Designing a minibinder against an ArsR family transcriptional regulator

The target, an ArsR family DNA-binding transcriptional regulator from Pseudomonadota: MVKHDDVQLDLVFAALADGTRRRVLTQLEQGSYSVSELAQQHAMSLPGFMKHLAVLEAAGLIARSKQGRIVRCTLEAEPMQEAAQWIAHYERYWNAQLDALGRYLYHEEQTCTQANTPEKSASSAITPSVPTKSGARGPSRKR

The starting binder, 64 residues long: MKKKLTEKEIEEIIEELLMKFVEKIMKELGSSDPKVKKVIYEIMKARFYESSKKKLKKWQKALQ

Backbone model:
């Protein structure tokens, strides 16, 4: 069974992957707007625009309320903040992997071979004579 | 002769890392929806691709 937060994040990421929807969210940072006011600022049919609002609402990124005949939209920031925090968590893992990859591609080949060997090194000179285990032979990381 | 990575090879390496992280993120979400996967990929690429390419190029230049 899919967890509640996992489903919500799916919808948030899908909703953010559209330029029109991002522009709507940016407008709503300024305050509440009626559906009519929002629709007037986007060059598309009203039914097409309403589909975008439905996606945003399903993701929890906006709330709609009826005030008389007017439906007003307001920004709900919490789901976007959760998504941003979730992405930020991955940034450290990404940088660590990139640093490890950089050391494997450039540093170990340079420091492990005394000959500064040419392309033949792809088959032999990459194998270090020094017992560093970092990327040369490790279990899933080539060691 | 020392092998130097081309820009295309650097891009392929970063793309491979992106796909590994996209797979990890999709598993964490419990989703297999292609639309969600595309969104995650585009967001990850927008956030990490250019900075990573610059970082690897910078490291390669520093070795010269």
């Amino acid at each position: 069974m899919v967890k509640h937060d996992d489903v919500q994040l799916d919808l948030v990421f899908a909703a953010l992957a559209d330029g029109t929807r991002r522009r709507v969210l940016t407008q709503l940072e300024q305050g509440s707007y009626s559906v009519s006011e929002l629709a007037q600022q986007h060059a598309m049919s009203l039914p097409g625009f309403m589909k975008h609002l439905a996606v945003l609402e399903a993701a929890g990124l906006i709330a709609r309320s009826k005030q008389g005949r007017i439906v007003r939209c307001t920004l709900e920031a919490e789901p976007m903040q959760e998504a941003a925090q979730w992405i930020a968590h991955y940034e450290r893992y990404w940088n660590a992997q990139l640093d490890a990859l950089g050391r494997y591609l450039y540093h170990e080949e340079q420091t492990c071979t005394q000959a500064n060997t040419p392309e033949k090194s792809a088959s032999s000179a990459i194998t270090p004579s020094v017992p560093t285990k970092s990327g040369a032979r490790g279990p899933s990381r080539k060691r | 002769m020392k092998k130097k990575l081309t820009e295309k090879e650097i891009e392929e390496i970063i793309e491979e890392l992106l796909m590994k992280f996209v797979e990890k993120i999709m598993k964490e979400l419990g989703s297999s929806d292609p639309k969600v996967k595309k969104v995650i990929y585009e967001i990850m690429k927008a956030r990490f691709y250019e900075s990573s390419k610059k970082k690897l190029k910078k490291w390669q230049k520093a070795l010269q």

The site is mostly helical. One stretch of the target presents an aromatic surface of Trp86, Tyr90, Tyr93 and Trp94, continues through Leu98, Leu101, Gly102 and Tyr106, and includes the acidic Glu91 and Asp99. A segment near the target's N-terminus adds Leu9, Asp10, Phe13 and Ala17. The binder lays two helices across this surface.

Every structure and outcome here comes from computation, so treat each as a plausible estimate that no experiment has checked. Each mutant is made from, and compared with, the working design, meaning the best binder so far. All changes are in the binder.

1. Could F48A boost the binder's affinity for the target? Result: No, it is predicted to reduce binding. Phe48, on the binder's second helix, rests against target Glu91 and Trp94. Alanine reaches only Trp94, the binder shifts, and its Leu17 loses target Gln97. A methyl group is probably too small to fill this space. We keep the starting design.

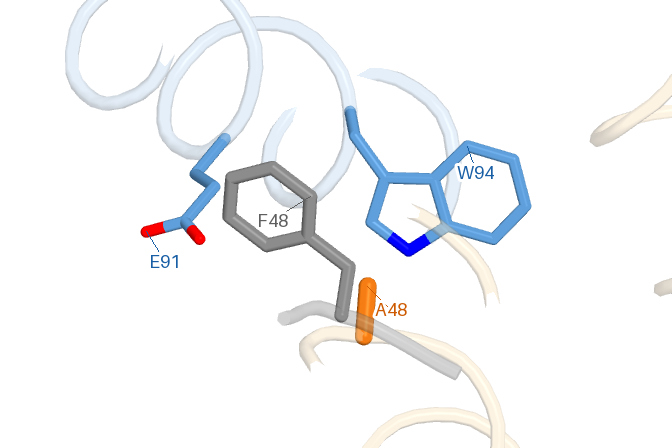
F48A beside target Glu91 and Trp94, with the old side chain in gray, the new one in orange and target residues in blue. Only one of the repeated predictions is pictured each time, with dashes for its possible hydrogen bonds; the discussion ignores those that don't recur across predictions.

2. How would you rate L17V with K55D: helps, hurts, or neutral? Result: It hurts predicted binding badly. In the working design, Leu17 lies against target Trp94 and Gln97, while Lys55 touches target Leu98 and forms a salt bridge with Asp99. The mutant cannot be placed reliably on the target. Valine's shorter reach and repulsion between aspartates are both plausible causes, and this pair cannot separate them.

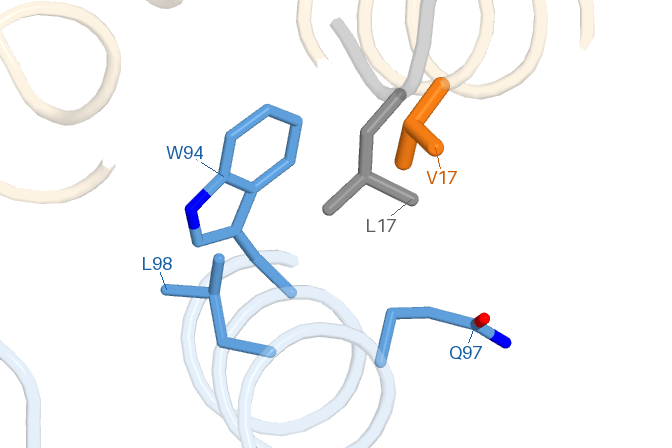
L17V with target Trp94, Gln97 and Leu98.

3. Could K55R with L56S cost the binder some of its grip? Result: Yes, the modelled grip loosens. Arg55 preserves the salt bridge to target Asp99, still touches Leu98 and adds Asn95, but Ser56 gives up leucine's contact with target Leu98. The binder shifts and makes new contacts elsewhere, while its Ser52 also leaves Leu98. Lost nonpolar packing at position 56 may be responsible, though neither change is tested alone.

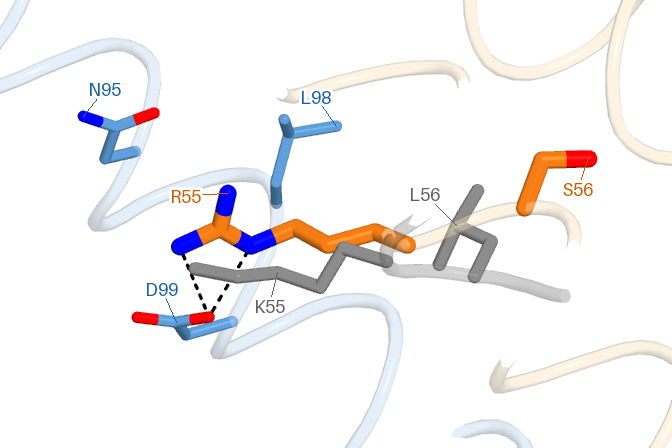
K55R and L56S near target Asn95, Leu98 and Asp99, with the old binder overlaid on the new pose.

4. Does E28D with W59F improve binding, or is it a liability? Result: It improves predicted binding. Glu28, on the binder's first helix, only grazes the target, whereas the shorter Asp28 hydrogen-bonds to target Tyr90. On the second helix, Phe59 keeps tryptophan's contact with target Gly102 but gives up Tyr106. The hydrogen bond is a tempting explanation, but the credit belongs to the pair. Both changes enter the working design.

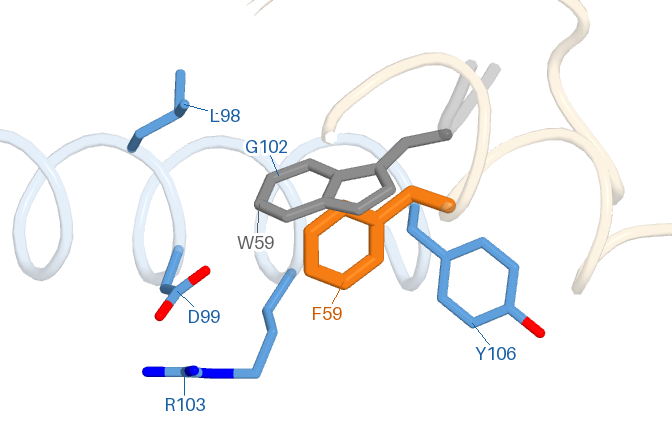
W59F with target Leu98, Asp99, Gly102, Arg103 and Tyr106.

5. Is there any binding benefit from F21M? Result: No predicted benefit, and no harm. Phe21, on the first helix, sits among target Tyr90, Tyr93, Trp94 and Gln97. Methionine keeps the aromatic partners and drops Gln97, while the binder shifts and its Met44 leaves target Trp94. A flexible nonpolar chain seems an adequate substitute for the ring. With nothing gained, Phe21 stays.

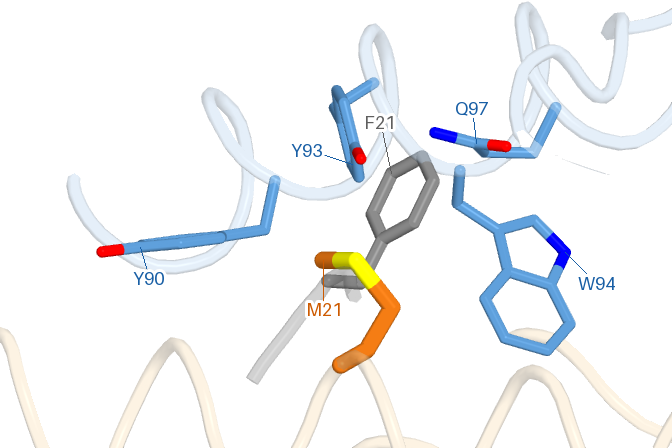
F21M among target Tyr90, Tyr93, Trp94 and Gln97.

6. Could F48P strengthen the binder's hold? Result: No, it is predicted to weaken it greatly. Proline retains the contact with target Trp94 but loses Glu91. The binder moves, and its more distant contacts with target Phe13, Leu16 and Leu101 suffer. Proline is small and lacks a backbone amide hydrogen, so it probably both leaves a gap and distorts the second helix.

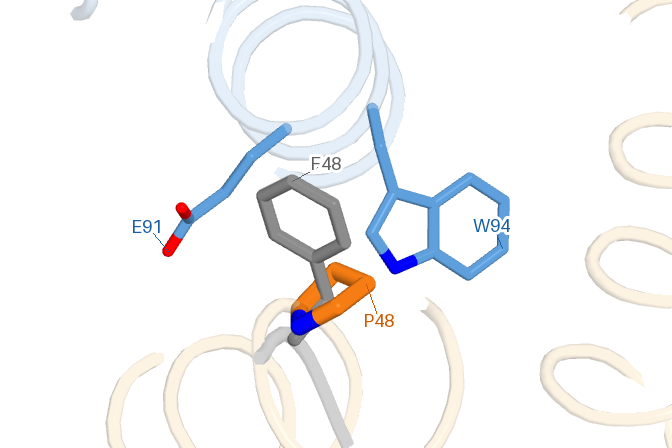
F48P near target Glu91 and Trp94, with the old binder overlaid on the new pose.

7. Where would you put I13P: helps, hurts, or neutral? Result: Neutral, by prediction. Ile13 touches target Leu101 and Leu105. Proline keeps Leu101, binder Leu5 takes over Leu105, and binder Leu17 trades target Leu98 for Gln97. These adjustments may explain why the first helix tolerates proline here. The working design retains Ile13.

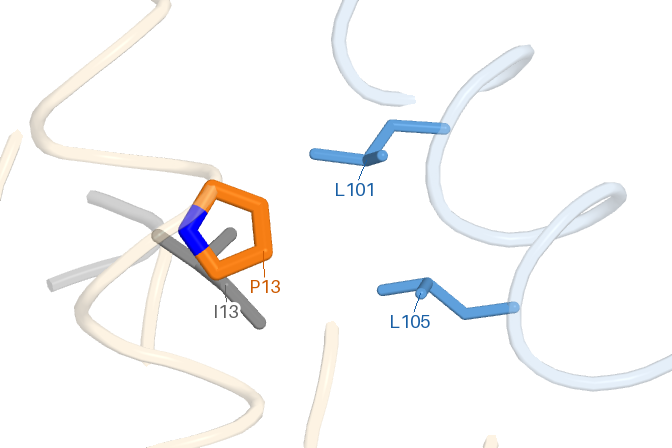
I13P beside target Leu101 and Leu105.

8. Could I14A cost the binder some grip on the target? Result: Yes, the predicted grip loosens sharply. Ile14, on the first helix, presses against target Trp94, which alanine scarcely reaches. Neighboring binder Ile13 also loses target Leu101. The broad indole ring of Trp94 appears to need a bulky nonpolar partner here, so we keep isoleucine.

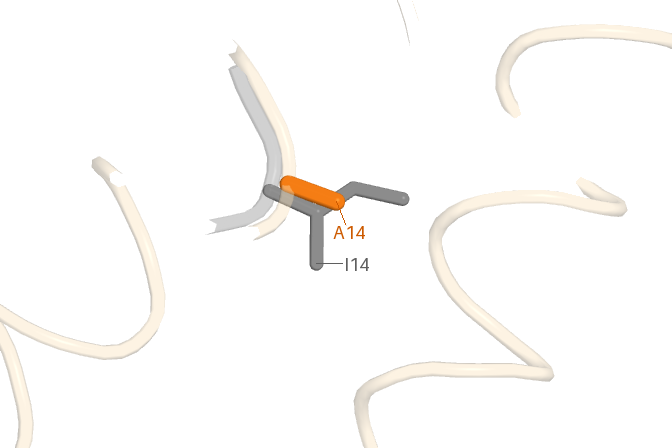
I14A, with the old binder overlaid on the new pose and no target residue near enough to draw.

9. Is I25Y an improvement or a liability? Result: It is a large predicted liability. Ile25, on the first helix, nestles against target Trp86, Ile87 and Tyr90. With tyrosine, no trustworthy bound arrangement emerges, so we have no new contacts to read. A long, rigid ring with a polar tip may simply not fit.

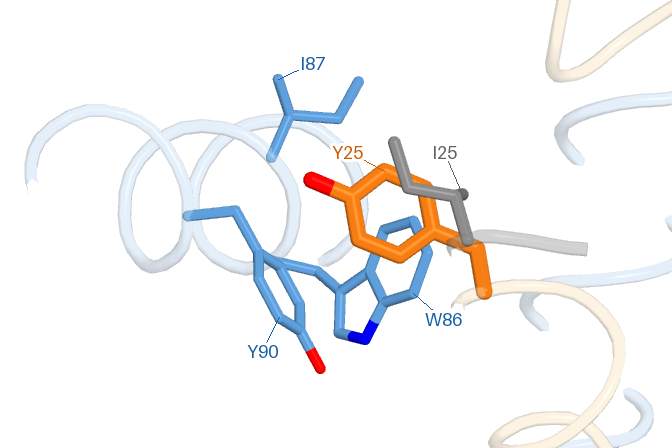
I25Y with target Trp86, Ile87 and Tyr90.

10. Does any binding benefit come from I25T? Result: None. It is a predicted liability. Threonine holds on to target Trp86 but loses Ile87 and Tyr90, and as the binder shifts, its Met44 leaves target Trp94. Threonine branches like isoleucine but is smaller and polar. Taken with tyrosine, it suggests that this position prefers a medium-sized nonpolar side chain. Ile25 stays.

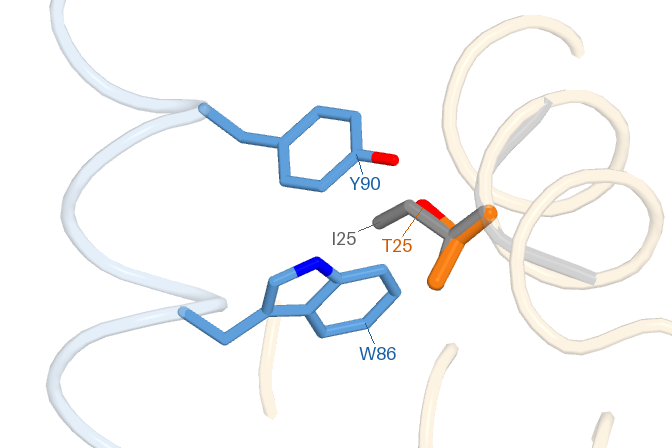
I25T near target Trp86 and Tyr90, with the old binder overlaid on the new pose.

11. Could D28F boost affinity for the target? Result: No, computed binding falls steeply. Phenylalanine cannot make the hydrogen bond that binder Asp28 forms with target Tyr90, and the mutant finds no dependable placement. Aromatic neighbors do not guarantee room for another ring, and the added bulk, the lost bond or both may be at fault.

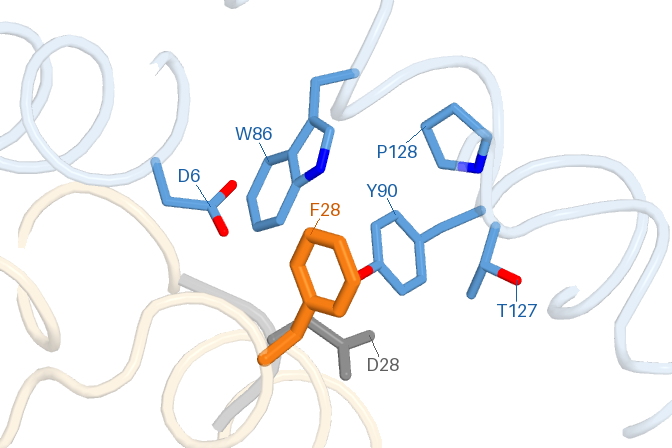
D28F with target Asp6, Trp86, Tyr90, Thr127 and Pro128, the mutant overlaid on the earlier design's pose.

12. How do you rate S52T: helps, hurts, or neutral? Result: It hurts predicted binding. At this second-helix position, serine and threonine both hydrogen-bond to target Trp94 and lie against Trp94 and Leu98. Farther away, binder Leu63 gains target Leu105 and Glu109, while binder Ile13 loses target Leu101. The contacts offer no clear explanation for the decline. We keep serine.

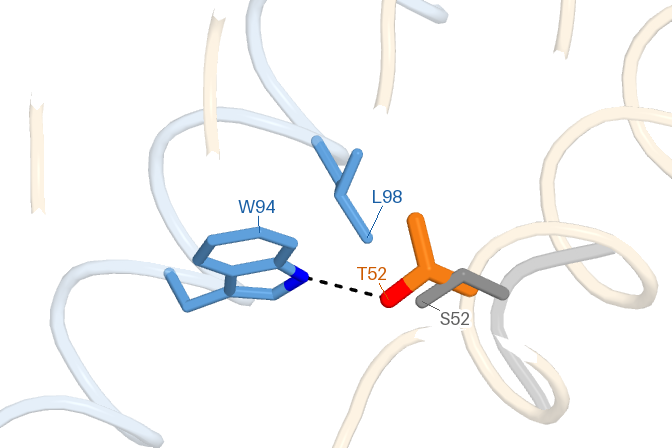
S52T beside target Trp94 and Leu98.

13. Could L29I cost the binder some of its hold? Result: Yes, the modelled hold weakens greatly. Leu29, at the end of the first helix, meets target Leu9, Asp10, Phe13 and Trp86, linking both parts of the site. Isoleucine only brushes this surface. The two are isomers, so shape is the likely cause: branching next to the backbone puts the bulk in a different place.

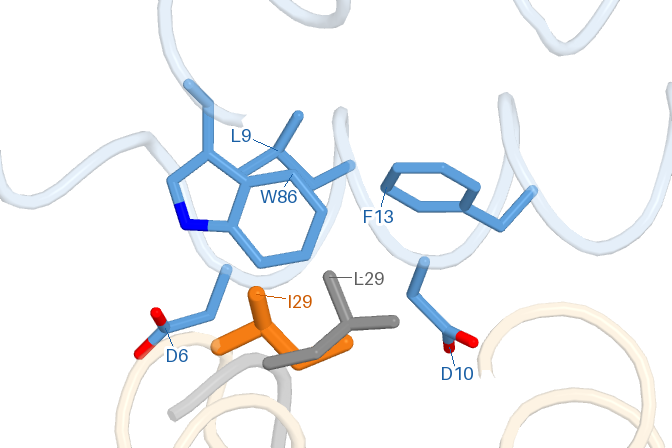
L29I with target Asp6, Leu9, Asp10, Phe13 and Trp86.

14. Does L29Q with F59W improve binding, or is it a liability? Result: It is a liability in the prediction. Of leucine's target partners, Gln29 keeps only Trp86. Trp59 extends from target Gly102 to Arg103 and Tyr106, while binder Met44 loses target Trp94. Losing contact with the target's N-terminal segment may outweigh the broader ring, although the two effects are not separated. Neither change is kept.

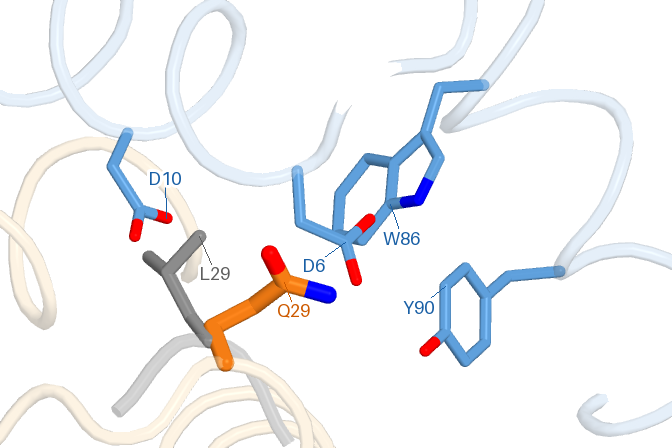
L29Q near target Asp6, Asp10, Trp86 and Tyr90, with the old binder overlaid on the new pose.

15. Any binding benefit from L29I with K55N? Result: None. The pair is a severe predicted liability. The mutant has no reliable bound position. It replaces the leucine that links target Phe13 and Trp86, and neutral asparagine cannot form lysine's salt bridge to target Asp99. Since L29I alone is already very damaging, we cannot tell what K55N contributes.

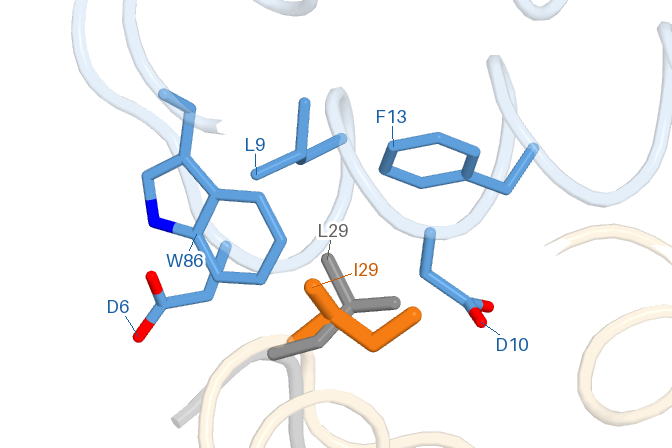
The L29I change of this pair, with target Asp6, Leu9, Asp10, Phe13 and Trp86.

16. Could F48W with F59W boost the binder's affinity? Result: No, binding is expected to stay about level. Trp48 keeps target Glu91 and Trp94 and adds Ile87 and Tyr90. Trp59 keeps target Gly102 and adds Arg103 and Tyr106. Touching more of the target evidently need not improve a design, and the changes may be individually neutral or may cancel. Both phenylalanines stay.

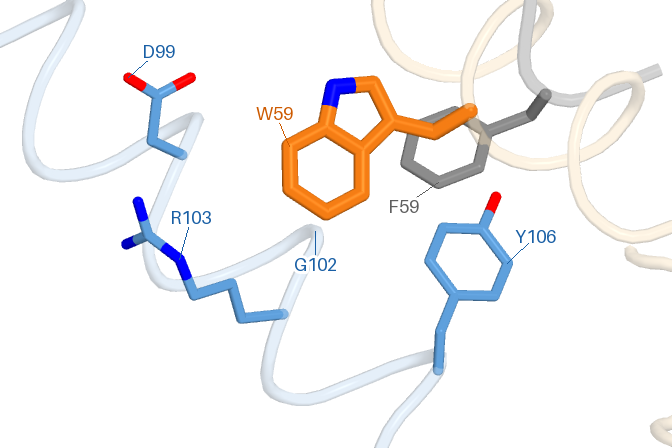
F59W with target Asp99, Gly102, Arg103 and Tyr106.

17. What is your rating for I25S with I40S: helps, hurts, or neutral? Result: It hurts computed binding severely. Binder Ile25 covers target Trp86, Ile87 and Tyr90, and Ile40, on the second helix, covers target Phe13. With serines, no convincing complex is predicted. Small polar groups probably cannot replace this nonpolar packing, though each change's share is unknown.

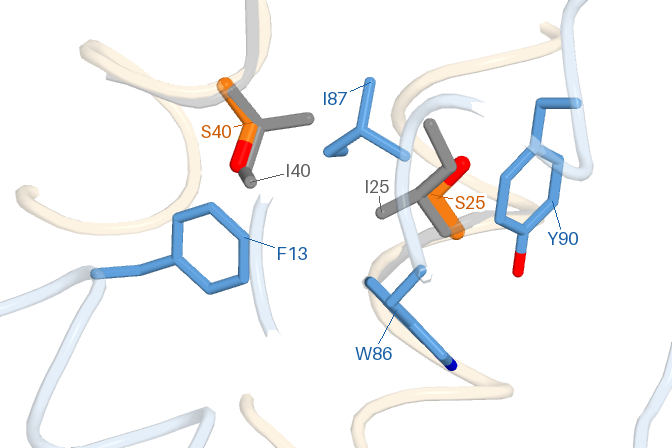
I25S and I40S with target Phe13, Trp86, Ile87 and Tyr90, the mutant overlaid on the earlier design's pose.

18. Could F48M cost the binder some of its grip? Result: No, the predicted grip tightens. Methionine touches target Glu91 and Trp94, just as phenylalanine does. Binder Arg47 now also leans against target Glu91, while binder Leu17 loses target Leu98. Methionine has the reach that alanine and proline lack, and may settle more easily than a rigid ring. Met48 joins the working design.

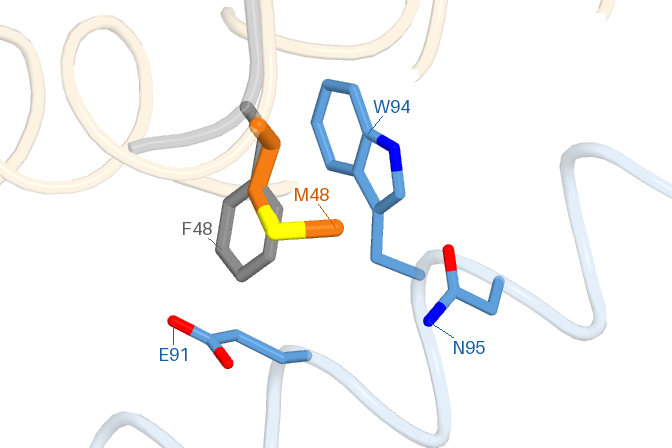
F48M beside target Glu91, Trp94 and Asn95.

19. Does V39L improve binding, or is it a liability? Result: It improves modelled binding. Early in the second helix, valine and leucine both meet target Leu16 and Ala17, and with leucine, binder Ile43 loses target Phe13. The contacts alone do not explain the gain. Leucine may fill the space better, and it generally favors helices more than valine does. Leu39 is carried forward.

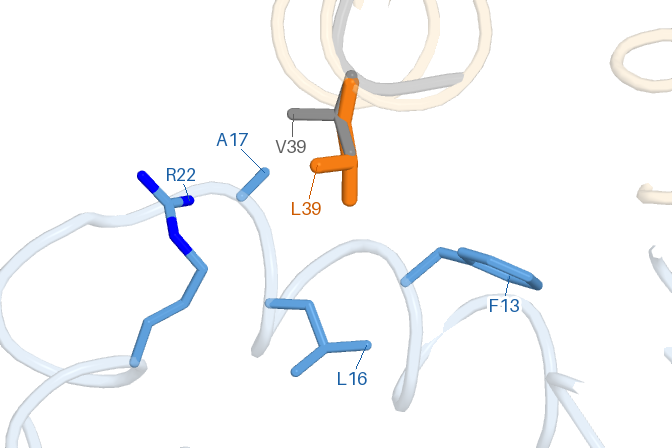
V39L near target Phe13, Leu16, Ala17 and Arg22, with the old binder overlaid on the new pose.

The best design overall combines E28D, V39L, F48M and W59F. It is predicted to bind far better than the starting binder, and its interface is modelled with confidence.

Its sequence: MKKKLTEKEIEEIIEELLMKFVEKIMKDLGSSDPKVKKLIYEIMKARMYESSKKKLKKFQKALQ

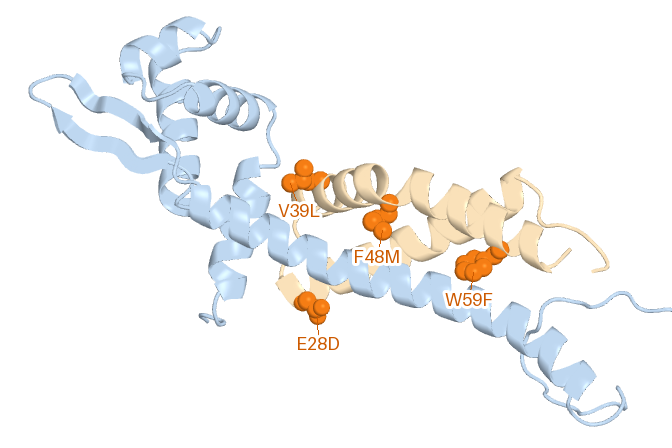
The whole final complex, with the target in pale blue, the binder in pale orange and side chains that differ from the start as orange spheres.

What, then, does this target want from a binder? The predictions favor well-fitted nonpolar side chains around target Trp94, supplied by binder Ile14, Leu17, Leu18, Phe21 and Met48. Position 14 appears to need bulk, position 21 accepts phenylalanine or methionine, and position 48 does best with methionine among the residues tried. Toward target Trp86 and Tyr90 and the N-terminal segment, they favor isoleucine at binder position 25 and leucine at 29 and 39, with Ile40 against target Phe13.

Around that core, the favored design has hydrogen bonds from binder Asp28 to target Tyr90 and from binder Ser52 to target Trp94. Its Arg47 and Lys55 form salt bridges with target Glu91 and Asp99, and its Leu56, Phe59 and Leu63 cover target Leu98, Gly102 and Tyr106, though the separate worth of these salt bridges and outer contacts is untested.

The predictions argue against alanine at binder position 14 or 48, proline at 48, tyrosine or small polar residues at 25, and phenylalanine at 28. They also warn against trusting a change because it looks conservative: isoleucine at 29 and threonine at 52 both add a branch beside the backbone, and both fare worse.